The target is an anti-sigma factor antagonist from Dactylosporangium.

Target sequence: MTDGIATGTVGGCVVVTPTGALDVATSPELHSLLHQTLDDGETRLVLDLSQVDFIDSTALRVLVSIHKRLREGGGFAVVCPHARIRRIFDLTALDRVLTLTDTVDEALEALSRPQP

Starting minibinder: SKSKQEILEDMIEEKLKDFDGVHEKYYRELSKILKKINEVLEKIKKAGGKATPEQLRRLAYLIRKARIKIGKYFKKVYKFLRKFSKWKKKNIDN

Here is the predicted structure of the unmutated complex.
């Protein structure tokens, strides 16, 4: 059981909601959970950072790894409503790589479109 | 051959690795402090939950050390992000 990480299925997407800090101590658990979800056959994933108050480069690398796995044939969206956390994505240029939204509903809409 | 987007992703991922040694050092150092805190807490648990004044002083000291380590780590992460942003402006934005 991964305390502090909630998961559920909404609109054909798995929504993963960690709480607190995403750093070197917590990123391995997140990494394992996200990749296991994809190993189980899920192709559409929403990472909801609304309850996250800190993120470091180990967590950012996890996000890049998930993005790369889902680039072909899947979808990955990151919900990031808080300006402080969103600034980290801007500073690292990950806002040019990742699909960032303000709400889970927006993320679900972004992932509901057919891929070309 | 890789697209421009895939090249950007690879550049960002590789640059994020520059901080890996700092992460490992922080985790190792913090883990040592947290292990010592847990050892004191286990002794208190075995004594029926009664902490001596010496054990309370020891916990306060260890908690202060952990807070200092965490603060130093946050400063290093912020410094790294500022360096990353300068690198991004030079290597990606141009």
């Amino acid at each position: 059981m991964t305390d502090g990480i909630a998961t559920g299925t909404v609109g054909g997407c798995v929504v993963v909601t960690p709480t607190g800090a995403l750093d070197v101590a917590t990123s391995p658990e997140l990494h394992s959970l996200l990749h296991q979800t994809l190993d189980d056959g899920e192709t559409r994933l929403v990472l909801d950072l609304s309850q996250v108050d800190f993120i470091d480069s180990t967590a950012l690398r996890v996000l890049v790894s998930i993005h790369k796995r889902l680039r072909e044939g899947g979808g990955f969206a990151v919900v990031c409503p808080h300006a402080r956390i969103r600034r980290i994505f801007d500073l690292t240029a990950l806002d040019r790589v990742l699909t960032l939204t303000d709400t889970v509903d927006e993320a679900l809409e972004a992932l509901s479109r057919p891929q070309p | 051959s890789k697209s421009k987007q895939e090249i950007l992703e690879d550049m960002i991922e590789e640059k994020l690795k520059d901080f890996d040694g700092v992460h490992e050092k922080y985790y190792r150092e913090l883990s040592k402090i947290l292990k010592k805190i847990n050892e004191v807490l286990e002794k208190i648990k075995k004594a029926g939950g009664k902490a001596t004044p010496e054990q309370l002083r020891r916990l306060a000291y260890l908690i202060r050390k952990a807070r200092i380590k965490i603060g130093k780590y946050f400063k290093k992460v912020y410094k790294f992000l500022r360096k990353f942003s300068k690198w991004k402006k030079k290597n990606i934005d141009n």

All structures and binding effects described here are computed, and none has been measured in a laboratory.

The first variant puts lysine in place of Tyr27 and alanine in place of Phe74. Tyr27, on the binder's first helix, touches target Val24 and Ala25, while Phe74, on the second, meets target Phe54. The predicted effect of the pair on binding is strongly positive. Lys27 keeps Val24, Ala74 keeps Phe54, and binder Tyr73 now rests against target Asp56. Shedding two rings may ease the fit, though neither swap can be credited alone. This variant becomes the incumbent, the design on which further swaps are made.

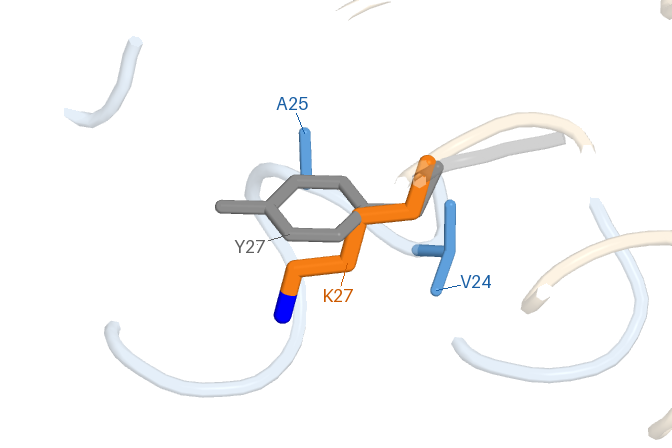
Lysine in place of Tyr27 near target Val24 and Ala25, with the old side chain gray, the new one orange and target residues blue. Here and below, any dashes link polar atoms that lie close in one sampled model; some don't hold up in repeat predictions, and the text doesn't count them.

Next comes tryptophan in place of Ser85, a second-helix residue touching target Leu91. In silico, affinity is on par with the incumbent. The large ring finds only the same leucine, and serine stays.

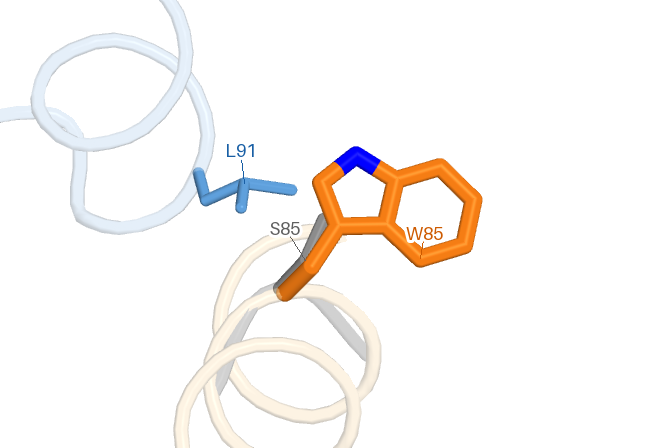
Tryptophan in place of Ser85, beside target Leu91.

Histidine goes in place of Tyr73, which lies against target Phe54 and Asp56 and hydrogen-bonds to the latter. Owing to this swap, the modelled complex weakens. His73 only grazes Asp56, although binder His23 gains contacts with target Asp56 and Ser57. The shorter side chain probably cannot match tyrosine's reach.

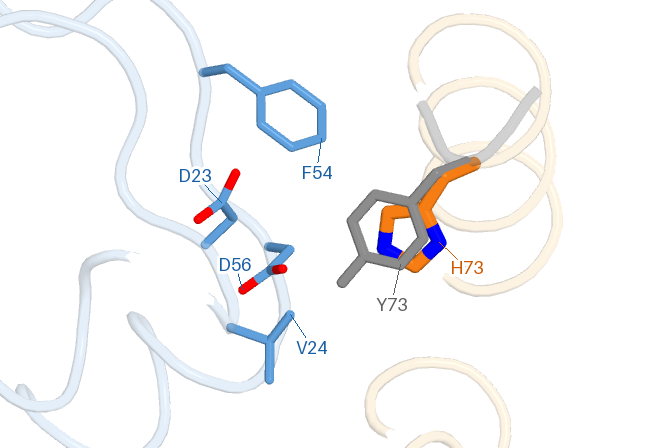
Histidine in place of Tyr73, near target Phe54 and Asp56.

Early in the first helix, tyrosine goes in place of Gln5, which brushes target Arg96 and Val97. With this swap present, the binder's hold is expected to loosen. Tyr5 finds no lasting partner on the target, but so little contact is lost that the cause is unclear.

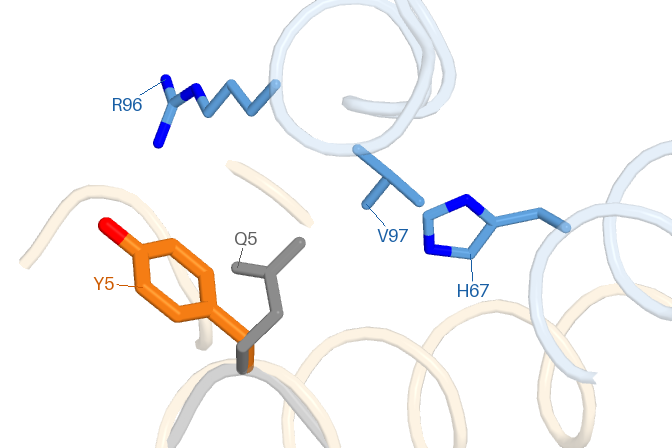
Tyrosine in place of Gln5, near target Arg96 and Val97.

Another variant has lysine in place of Tyr73, the partner of target Phe54 and Asp56. Due to this swap, the predicted interaction is severely undermined. No reliable bound arrangement emerges. Lysine could in principle pair with aspartate, so this result and the histidine one suggest that the site needs tyrosine's combination of ring and hydroxyl.

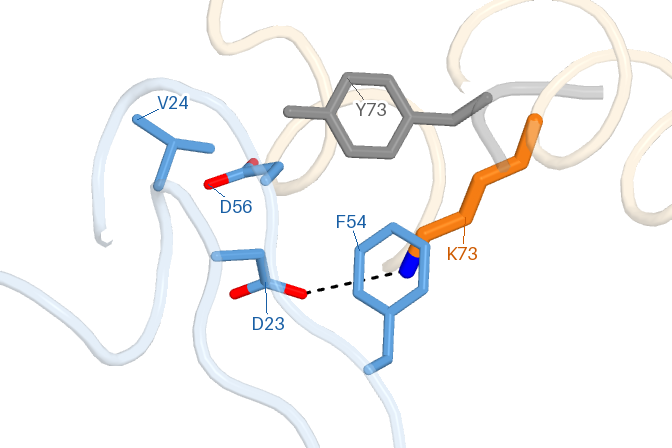
Lysine in place of Tyr73, near target Phe54 and Asp56.

Glutamine goes in place of His23, a first-helix residue touching target Val24 and Thr58. The computed effect on binding is strongly negative. Gln23 hydrogen-bonds to the side chain and backbone of target Ser57, and binder Lys27 forms a salt bridge with target Asp56, but binder Tyr73 loses its hydrogen bond to that aspartate. The new polar contacts may pull the binder into a poorer position.

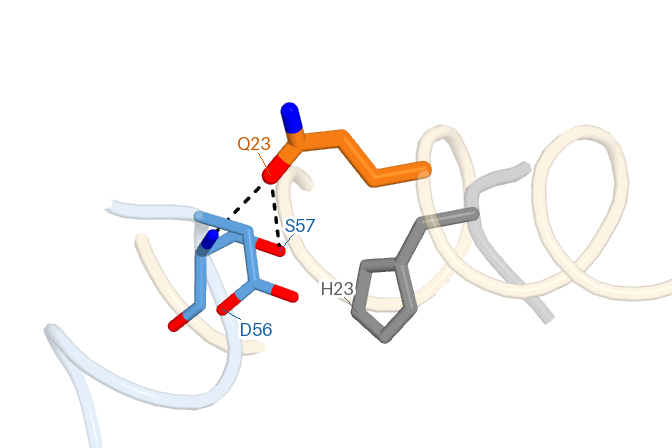
Glutamine in place of His23 near target Asp56 and Ser57, with the old binder laid onto the new pose.

Tryptophan goes in place of Glu13, which reaches from the first helix to touch target Val64 and form a salt bridge with target Lys68. In silico, affinity declines relative to the incumbent. Trp13 lies against target Arg61 and Val64, which apparently does not repay the lost charge pair.

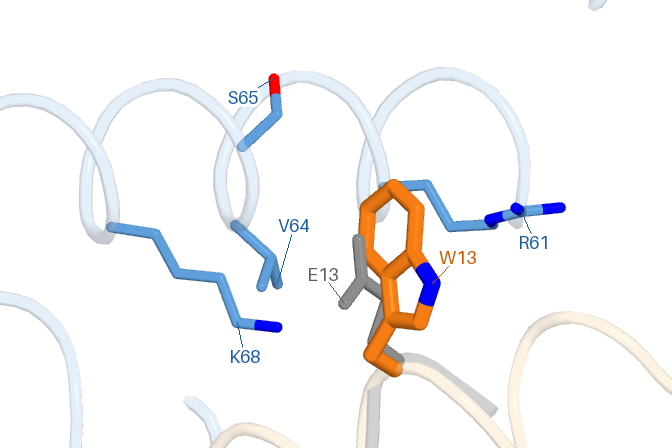
Tryptophan in place of Glu13, near target Arg61, Val64 and Lys68.

Two first-helix swaps come together: tyrosine in place of Glu6 and proline in place of Leu16. Glu6 forms a salt bridge with target Arg71, and Leu16 nestles among target Ser57, Leu60 and Arg61. Owing to the pair, the modelled complex weakens greatly. The binder can no longer be placed with confidence. Proline may distort the helix, and tyrosine lacks the charge for a salt bridge, but their effects cannot be separated.

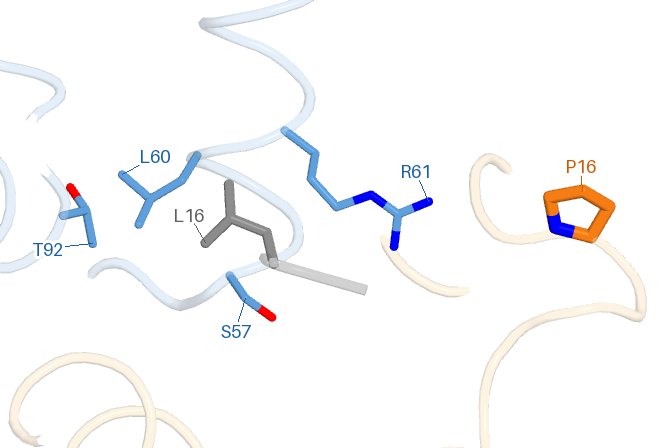
Proline in place of Leu16 near target Ser57, Leu60 and Arg61, with the variant laid onto the earlier pose.

A single swap puts tryptophan in place of Leu16, at the same patch of target Ser57, Leu60 and Arg61. With tryptophan present, the binder's hold is predicted to loosen sharply. There is no trustworthy structure to inspect, but the ring is plausibly too bulky for a space that suits leucine.

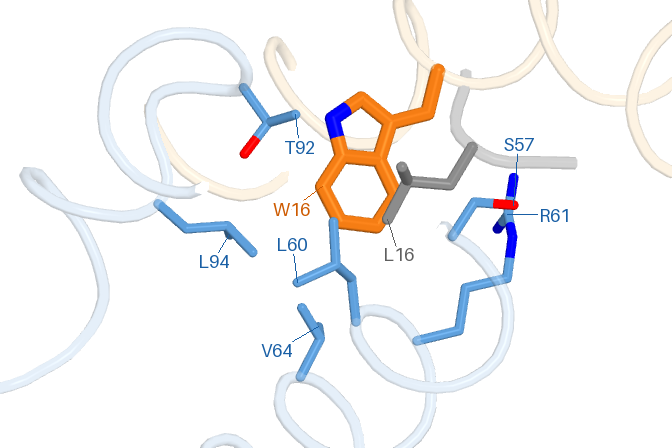
Tryptophan in place of Leu16, near target Ser57, Leu60 and Arg61.

Arginine goes in place of Ala74, which touches target Phe54. Due to this swap, the computed interaction is reinforced. Arg74 also touches Phe54 and has no new partner, so the contacts do not explain the gain. Its long side chain may cover the ring better, or its charge may suit nearby target Asp53. This variant becomes the incumbent.

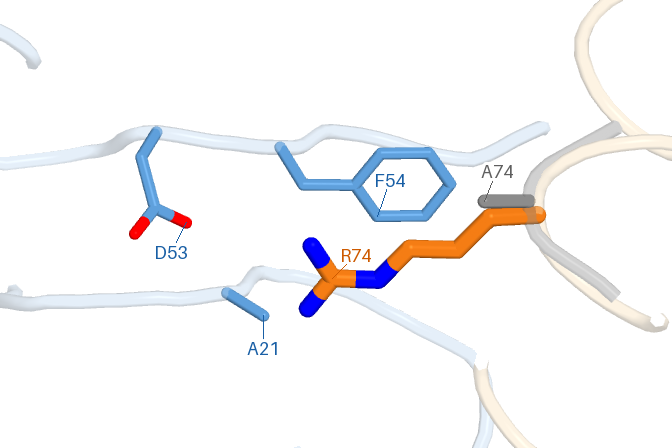
Arginine in place of Ala74, near target Asp53 and Phe54.

Lysine then goes in place of Arg74, against target Phe54. The predicted effect on binding is neutral. Lys74 keeps that contact, suggesting that either long, positive side chain serves. Arginine stays.

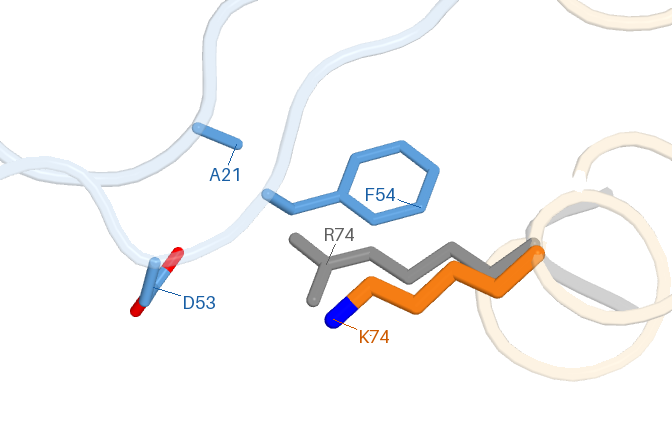
Lysine in place of Arg74, near target Asp53 and Phe54.

The next variant has leucine in place of Glu9 and arginine in place of Phe84, one on each helix. Glu9 hydrogen-bonds to target His67, touches target Val97 and pairs with target Arg71, while Phe84 rests on target Thr92. In silico, affinity falls far below the incumbent's. Leu9 meets target Val64 and Lys68 instead, and Arg84 just skims target Leu91. Binder Glu6 and Asp10 also lose their salt bridges to target Arg71 and Lys68. Disruption of this charged network is a likely cause, though either swap could be responsible.

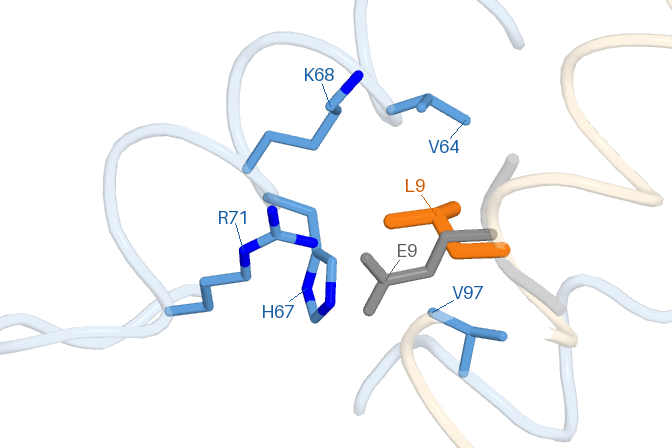
Leucine in place of Glu9, near target Val64, His67, Lys68 and Arg71.

Alanine goes in place of His23, the neighbour of target Val24 and Thr58. Owing to this swap, the modelled complex strengthens. Ala23 keeps Val24, binder Glu13 gains contact with target Arg61, and binder Arg74 forms a salt bridge with target Asp53. A small nonpolar side chain may let the helix settle, without histidine's bulk or glutamine's competing hydrogen bonds. This variant becomes the incumbent.

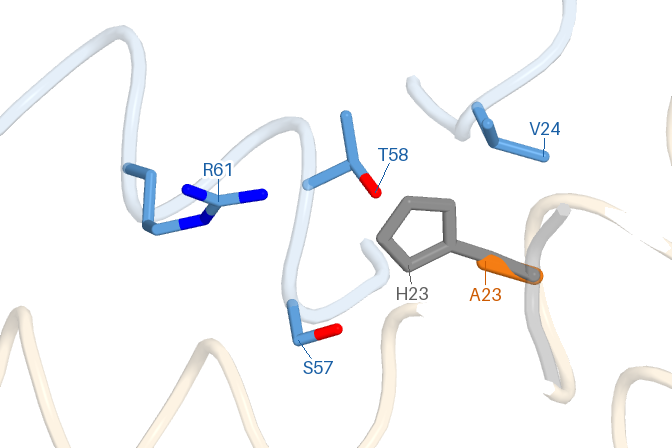
Alanine in place of His23, near target Val24, Ser57 and Thr58.

In the binder's terminal loop, alanine goes in place of Asp93, which forms a salt bridge with target Arg96. With alanine present, the binder's grip is expected to hold. The new residue hydrogen-bonds to Arg96 through its backbone, perhaps offsetting the lost charge, while binder Arg74 loses its bridge to target Asp53. The incumbent stands.

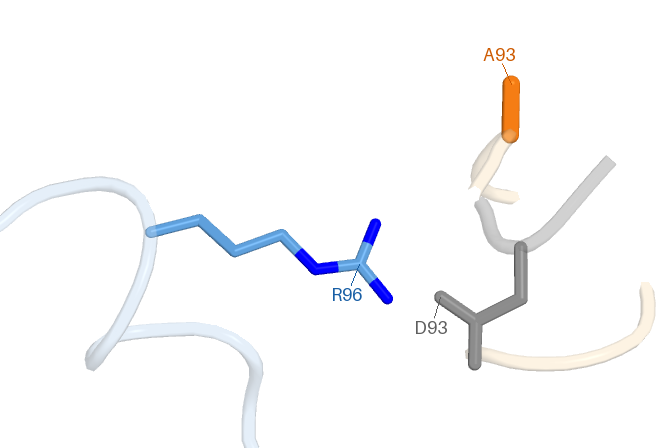
Alanine in place of binder Asp93, beside target Arg96.

Glutamate goes in place of Ser85, which touches target Leu91. The predicted interaction is essentially undisturbed by this swap. Glu85 keeps Leu91 and pairs with target Arg87, but it sits near the like charge of target Asp90, and binder Arg74 again loses its bridge. Gains and losses may cancel, and serine stays.

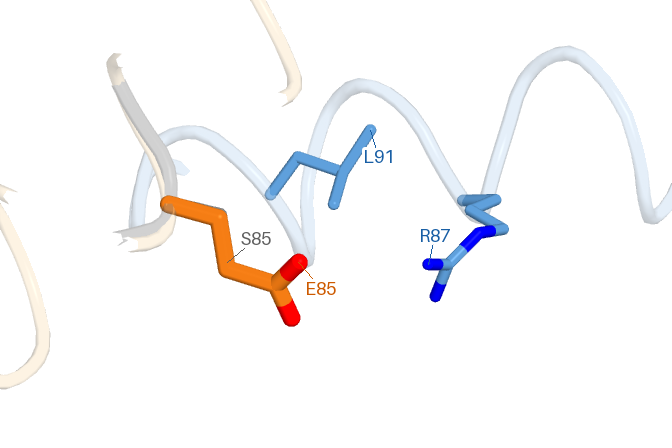
Glutamate in place of Ser85, near target Arg87 and Leu91.

Threonine goes in place of Asp20, a first-helix residue that forms a salt bridge with target Arg61. The computed effect on binding is neutral. Thr20 scarcely reaches Arg61, binder Glu13 loses contact with it, and binder Arg74 parts from target Asp53. These contacts seem dispensable, and the incumbent is unchanged.

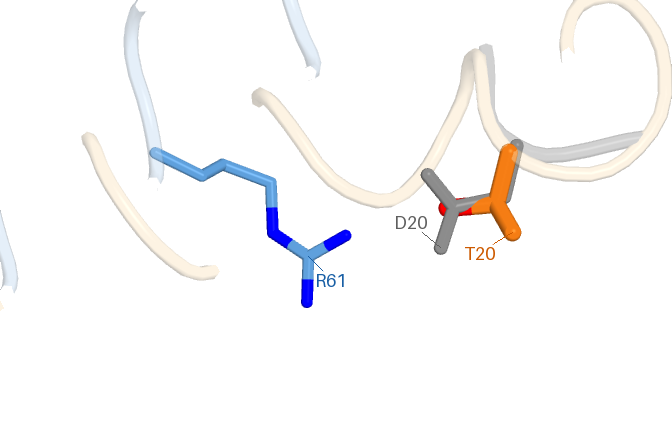
Threonine in place of Asp20, beside target Arg61.

The best design overall carries alanine in place of His23, lysine in place of Tyr27 and arginine in place of Phe74. Its predicted binding is far better than that of the start.

Final sequence: SKSKQEILEDMIEEKLKDFDGVAEKYKRELSKILKKINEVLEKIKKAGGKATPEQLRRLAYLIRKARIKIGKYRKKVYKFLRKFSKWKKKNIDN

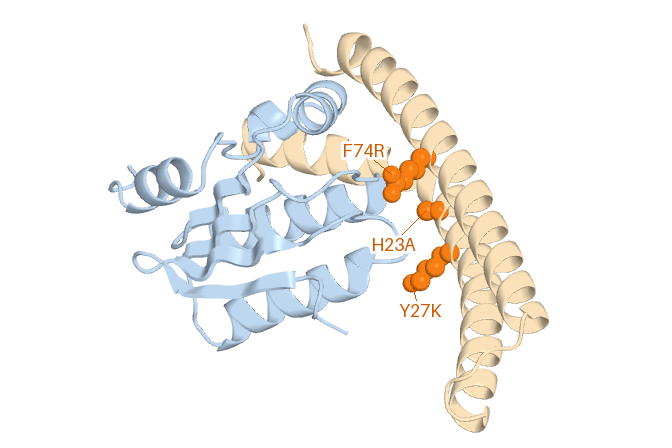
The final complex, with the target pale blue, the binder pale orange and side chains that differ from the start as orange spheres.

Against this target, the predictions favor a first helix with an acidic face, where binder Glu6, Glu9, Asp10 and Glu13 meet target His67, Lys68 and Arg71, although only Glu13 is tested alone. They favor leucine at binder position 16, against target Leu60, and a small residue such as alanine at 23. On the second helix they favor tyrosine at 73, hydrogen-bonded to target Asp56, and arginine or lysine at 74, beside target Phe54. Support for binder Lys27 and Phe84 comes only from paired swaps.

Binder positions 20, 85 and 93 tolerate the swaps tried, without gain. The predictions argue against tryptophan at 13 or 16, glutamine at 23, histidine or lysine at 73, tyrosine at 5 and probably proline within the first helix. They also suggest judging any new hydrogen bond or salt bridge by what it displaces elsewhere in the interface.